Researcher: This site on a thioesterase family protein from Piscirickettsiaceae combines helices, loops and a strand edge. How does a binder cover its nonpolar patches while satisfying the polar groups among them?

Target: MSIQSYLKTINQTPHAKKLNITLVSHGETSTTLKLPFSKQIIGDCVNNYIHSGAVSTAIDTACGAAILQAQNNLRAMATLDLRIDHIRPAASGADINVYADCYHLTHTIAFVRASAYTDDINSPIATAVGSFMRSNKQFPVQ

Starting minibinder: SISETELEFNRAFLEQNRELAEGLAEDDDNDDRIVVSELTVEIDRRGRVLRTTLRNTIEPRPPRQ

Structure prediction before any mutation:
């Protein structure tokens, strides 16, 4: 429920609406989101690879959702830093899964890691680490 | 080099994150602070993106000009 409210909030911008990021599953401190294939996000006309900015957005969104799982409340957050290594391009036609885990919380900061993959999480197309600031404000419920 | 549409997607990613960070900084009862957002995109010689780094820094508002 709280992840769905978070996705609704994030998906209000024109950029996020193009991406149509959806929830696949979640754990106690983790989530897996999906970036569905769309021709609107293809960045390389020769090889039809997906825009790196679309993958980066999906990773950032999944990290925020993982933080919601780990903190088990609706405190709002925003990215402080996020480093994404683009290991290999994602071929067109494939949905991209992003697994993210919040592995540490302080009162004001959450620490995250993520992997983006098409078929096999052990063969990721991108990996990331980062941190988010945590606010005393809450995301809107429902 | 990196394509114009690739730049557009990266710019949109940066702008969305900057706006969120600014909203939270204001909500922390500190009107004298600003958010400085930086997005670095490292590419190889063929224009393939290798690394993206996003950093938001909260700084004191500069003195009046």
């Amino acid at each position: 429920m709280s992840i769905q409210s978070y996705l609704k909030t994030i998906n209000q911008t024109p950029h996020a609406k193009k991406l149509n990021i959806t929830l696949v599953s979640h754990g106690e401190t983790s989530t897996t989101l999906k970036l569905p294939f769309s021709k609107q996000i293809i960045g390389d006309c020769v090889n039809n690879y997906i825009h790196s900015g679309a993958v980066s957005t999906a990773i950032d969104t999944a990290c925020g959702a993982a933080i919601l799982q780990a903190q088990n409340n609706l405190r709002a957050m925003a990215t402080l830093d996020l480093r994404i290594d683009h290991i290999r391009p994602a071929a067109s036609g494939a949905d991209i899964n992003v697994y993210a885990d919040c592995y540490h919380l302080t009162h004001t900061i959450a620490f995250v890691r993520a992997s983006a993959y098409t078929d096999d999480i052990n063969s990721p197309i991108a990996t990331a680490v980062g941190s988010f600031m945590r606010s005393n404000k809450q995301f809107p419920v429902q | 080099s990196i394509s114009e549409t690739e730049l557009e997607f990266n710019r949109a990613f940066l702008e969305q994150n900057r706006e969120l960070a600014e909203g939270l900084a204001e909500d922390d009862d500190n009107d004298d602070r600003i958010v400085v957002s930086e997005l670095t995109v490292e590419i190889d010689r063929r224009g393939r993106v290798l690394r993206t780094t996003l950093r938001n820094t909260i700084e004191p508002r500069p003195p009046r000009q």

Modeller: It begins with its first helix lying across the site and its second strand paired with the target's. All structures and outcomes here are computed, not measured. Mutations refer to the binder, and each round starts from the working design, the best so far.

Researcher: What does A12G do in that helix?

Modeller: It makes no clear difference and is dropped. Glycine gives up most of alanine's contact with target H15, apparently at little cost.

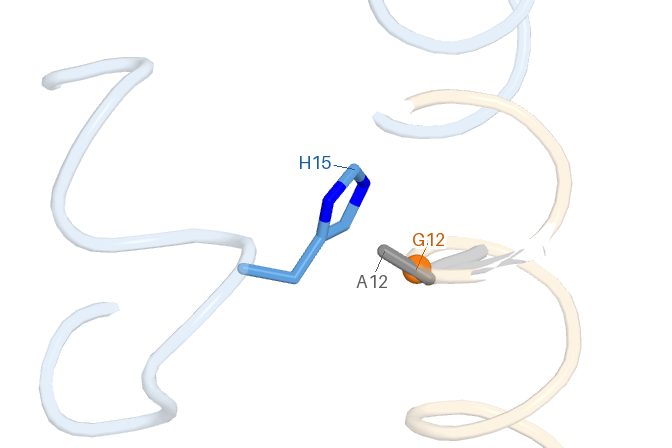
A12G beside target H15, with the old side chain gray, the new one orange and target residues blue. Each close-up shows one of several predicted models, with close polar atoms joined by dashes; the text goes by what most predictions agree on, which may be fewer bonds.

Researcher: And A21V, further along?

Modeller: The calculation has no preference, so alanine stays. Valine rests against target A78, which alanine only grazes, without evident benefit.

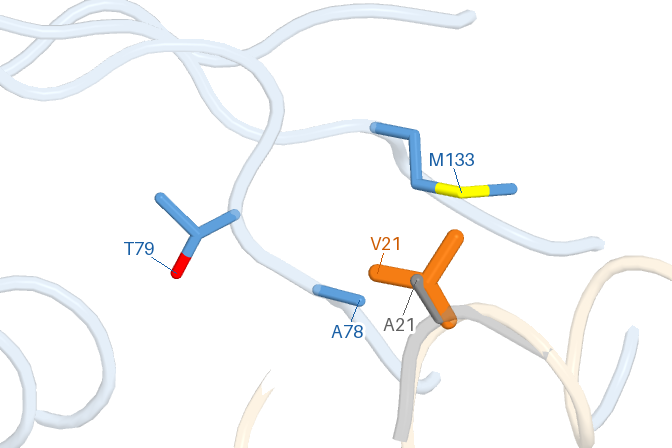
A21V with target A78, T79 and M133.

Researcher: What about F13H+D28L, in the helix and a loop?

Modeller: The pair underperforms in silico and is discarded. Histidine keeps phenylalanine's contacts with target S56, T57 and D60, adding a hydrogen bond to D60. Position 28 has no steady partner either way, and binder R48 loses a bond to the target backbone. Burying a more polar ring may be costly, but neither mutation is isolated.

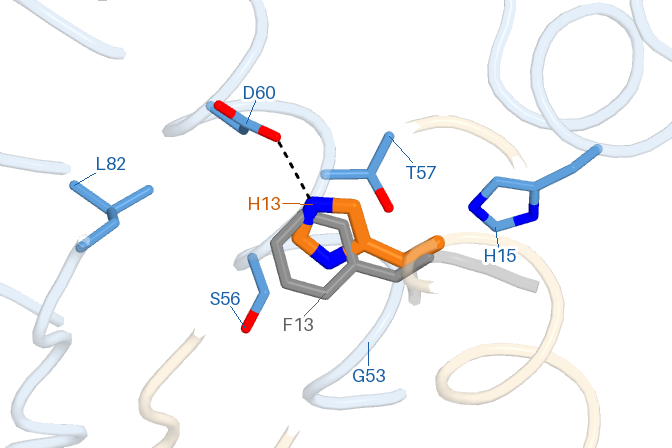
F13H among target S56, T57 and D60.

Researcher: How does T5S+L20N fare in the helix?

Modeller: It is favored by the calculation and becomes the working design. Both old residues hardly reach the target, whereas serine hydrogen-bonds to target H51 and asparagine to the backbone of target M77. Either new bond could explain the gain.

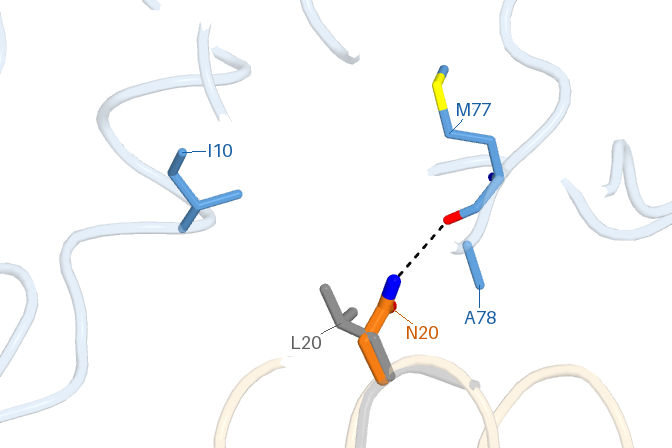
L20N with target I10, M77 and A78.

Researcher: What does A12G do on this background?

Modeller: It ties again, and alanine remains. Contact with target H15 fades, while binder E8 gains a salt bridge to target K18, perhaps compensating.

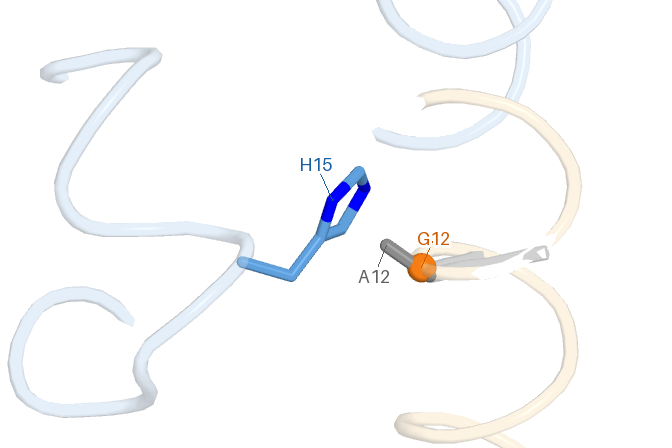
A12G next to target H15.

Researcher: And R51M, on the second strand?

Modeller: The result is level, so arginine stays. Methionine still leans on target R83. It loses the salt bridge to target D85 but also removes a positive charge beside R83, and those effects may cancel.

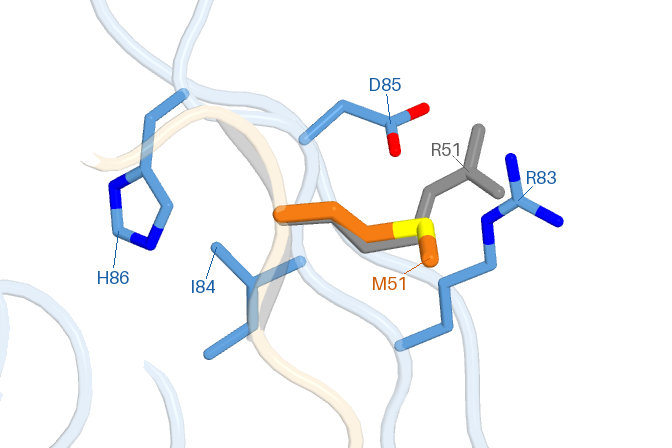
R51M with target R83 and D85.

Researcher: Back in the helix, what about E6Q+A12L?

Modeller: The calculation disfavors it, and it is set aside. Glutamine loses glutamate's hydrogen bonds to target H51 and S52, and binder N10 also releases that serine. Leucine touches target H15 as alanine does, so the broken polar network is the likelier cause.

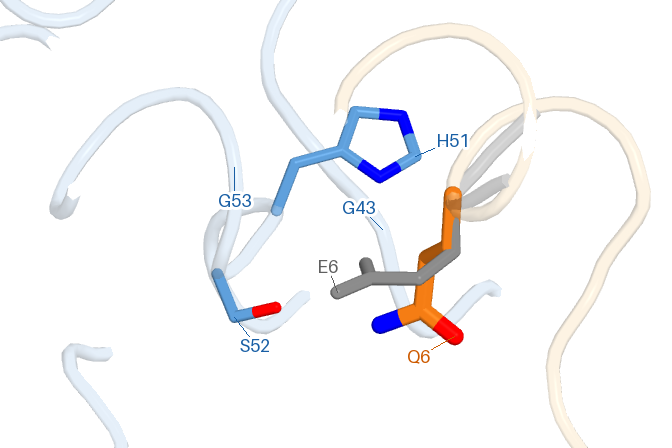
E6Q with target G43, H51 and S52.

Researcher: What comes of F9Y+R48Y, in helix and loop?

Modeller: Little changes, and neither is kept. Tyrosine 9 preserves most of phenylalanine's contacts and hydrogen-bonds to the backbone of target Q40. Tyrosine 48 retains contact with target Y49 and bonds to target N47. These bonds may merely repay the cost of displacing water.

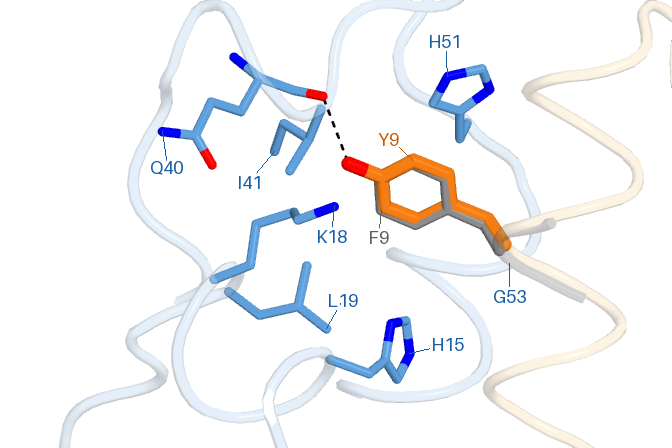
F9Y among target H15, Q40, I41 and H51.

Researcher: And V49F+L54M, just before and within the second strand?

Modeller: It matches the working design, which stands. Phenylalanine meets target S52 and H86, as valine does. Methionine loses leucine's contact with target T79 but keeps the backbone pairing with target L82.

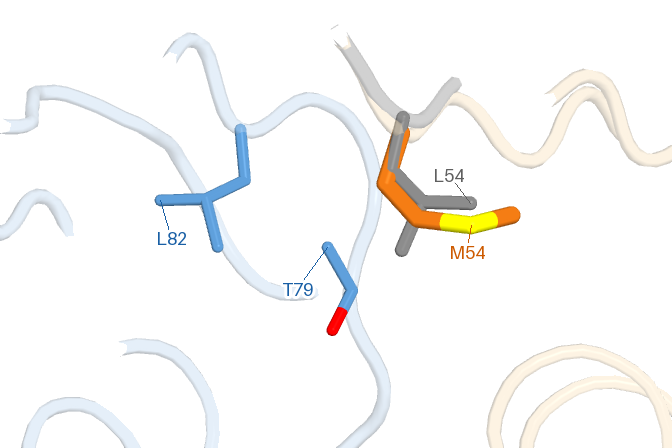
L54M with target T79 and L82.

Researcher: How about D27I, in the loop after the helix?

Modeller: It outperforms the working design in silico and is carried forward. Aspartate lies against target K137; isoleucine also reaches target A76 and adds a backbone hydrogen bond with K137. Binder D28 gains a bond to target S135, while binder N20 and G23 lose theirs to the target. A nonpolar side chain plausibly suits the alanine and lysine's hydrocarbon stem.

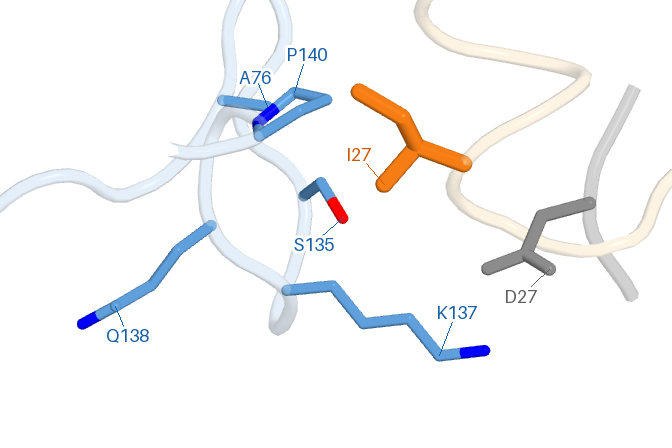
D27I near target A76, S135 and K137, with the old binder laid onto the new pose.

Researcher: What does R55K do on the second strand?

Modeller: The swap is neutral and is not adopted. Both side chains only brush target L80 and D81.

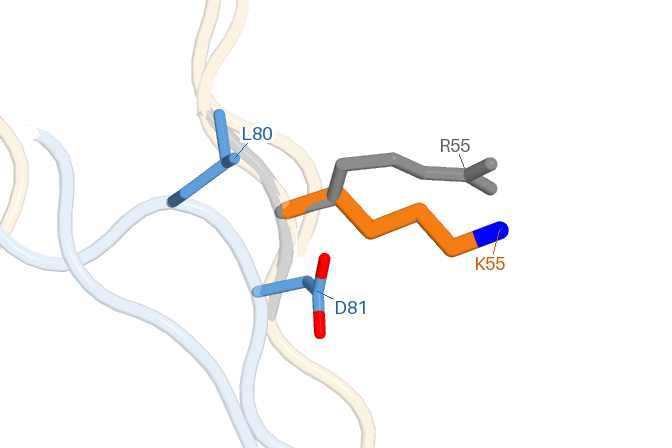
R55K with target L80 and D81.

Researcher: And D28N+R51M, in loop and strand?

Modeller: Another tie leaves the working design unchanged. Asparagine preserves aspartate's hydrogen bond to target S135, suggesting that charge is unnecessary there. Methionine again sheds both attraction to target D85 and repulsion from target R83.

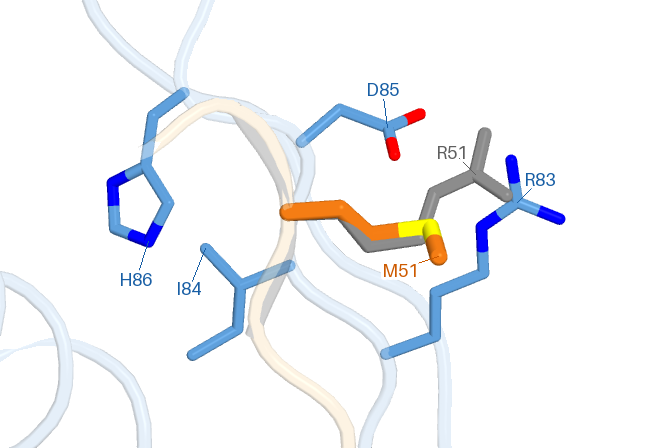
R51M beside target R83, I84, D85 and H86.

Researcher: What happens with N10L+L24V in the helix?

Modeller: The calculation favors it, and both mutations are kept. Leucine 10 trades a hydrogen bond to target S52 for packing against target G53. Valine 24 still covers target A76, M77 and A78, leaves target M133, and makes a backbone hydrogen bond with target S135. Binder N20 regains target M77 and binder T52 bonds to target S56, although the bonds from binder E6 to target H51 and binder I27 to target K137 disappear. The interface seems to settle differently, and neither mutation can take sole credit.

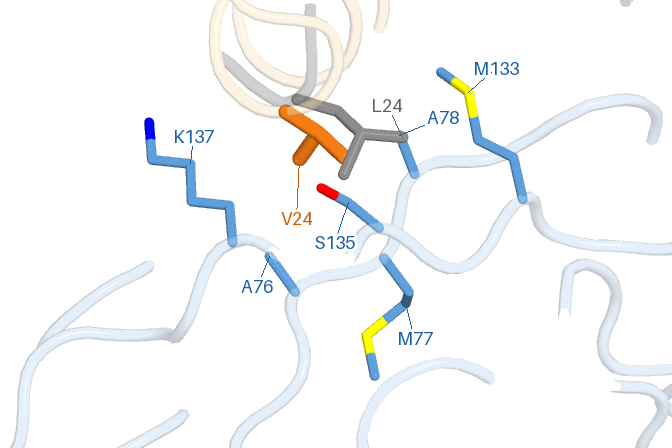
L24V with target A76, M77, A78, M133 and S135.

Researcher: And N30R+T52V, in loop and strand?

Modeller: This pair underperforms in silico and is dropped. Valine keeps the backbone pairing with target I84 but, lacking threonine's hydroxyl, loses hydrogen bonds to target S56 and H86. Packing against H86 goes too. Position 30 makes no lasting contact either way, which casts suspicion on T52V without isolating it.

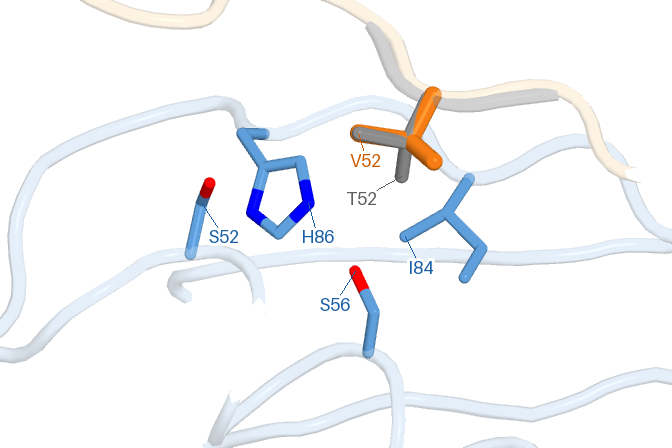
T52V with target S56, I84 and H86.

Researcher: What about Q16M+T52V, in helix and strand?

Modeller: It comes out even and is not retained. Valine loses the same hydrogen bonds but stays against target H86. Methionine exchanges glutamine's bond to target T13 for packing with target H15 and T57. That may offset a cost of valine, or N30R may have contributed to the previous setback.

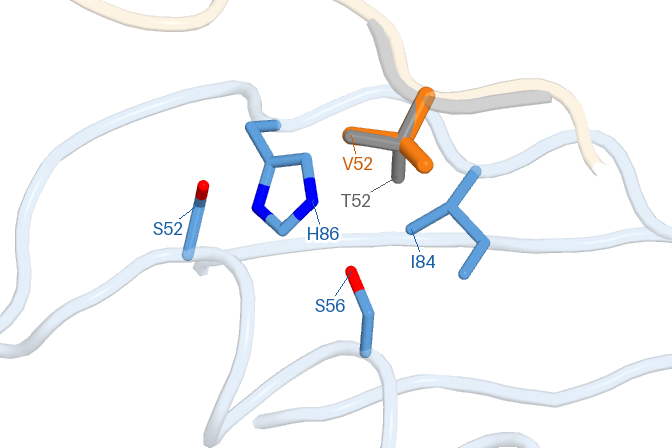
T52V near target S52, S56, I84 and H86.

Researcher: How does F9V+R51N fare, again in helix and strand?

Modeller: It is disfavored by the calculation and discarded. Valine reaches target H51 and G53 but loses phenylalanine's contacts with target H15, K18, I41 and A54. Asparagine gives up the salt bridge to target D85 and packing with target R83. Since R51M is tolerated, the missing ring is the likelier cause, though asparagine may contribute.

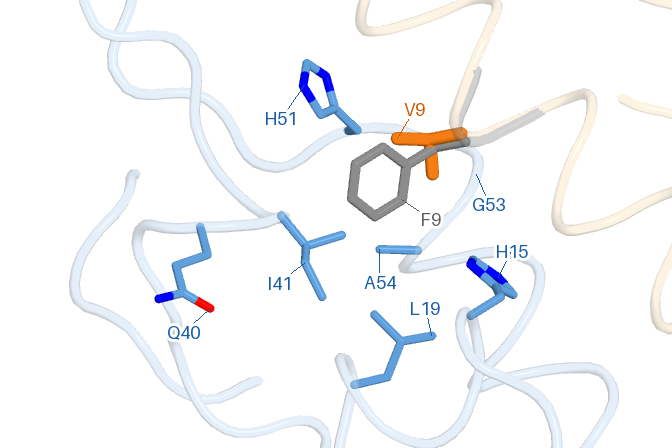
F9V among target H15, I41, H51, G53 and A54.

Researcher: And S37A, on the first strand?

Modeller: The prediction hardly moves, so serine stays. Neither residue holds a contact with the target.

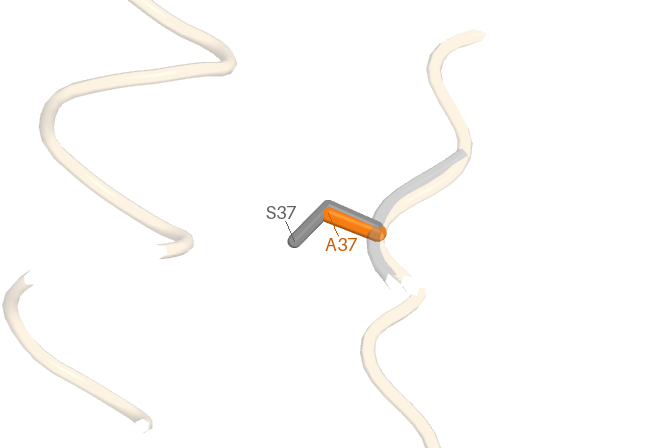
S37A, with no target residue close enough to be drawn.

Researcher: Which design is best overall?

Modeller: The one carrying T5S+N10L+L20N+L24V+D27I. It far outperforms the start in silico, and its interface is predicted with confidence.

Final sequence: SISESELEFLRAFLEQNRENAEGVAEIDDNDDRIVVSELTVEIDRRGRVLRTTLRNTIEPRPPRQ

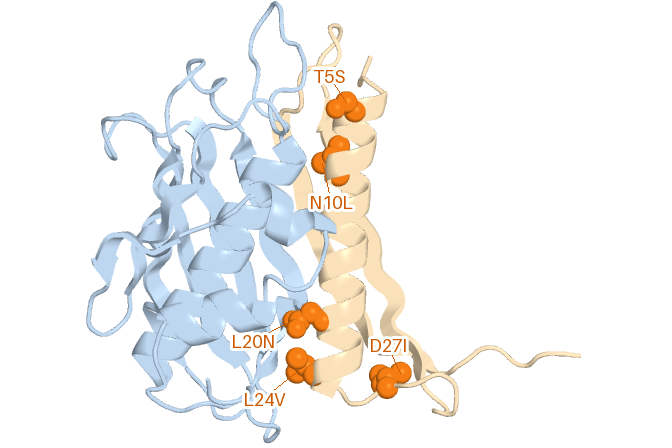
The final complex, with the target pale blue, the binder pale orange and side chains that differ from the start as orange spheres.

Researcher: So what does this target want from a binder?

Modeller: The predictions favor a helix with aromatic F9 and F13 covering the target surface around G53 and T57, and aliphatic residues at binder positions 10, 24 and 27. Only D27I is favored in isolation, and its contacts do not persist in the final model. Polar side chains surround this packing: binder S5 bonds to target H51, E6 to target S52, N17 to target D60 and T79, and N20 to the backbone of target M77.

Binder L50, T52, L54 and N56 pair through their backbones with target H86, I84, L82 and L80, and threonine's hydroxyl adds further bonds. The calculations argue against shrinking binder F9, making F13 more polar or neutralizing E6, and less clearly against removing T52's hydroxyl, though each warning comes from paired mutations. Extra bulk at binder position 21 or 49 brings no predicted gain, and the charge at 51 appears dispensable.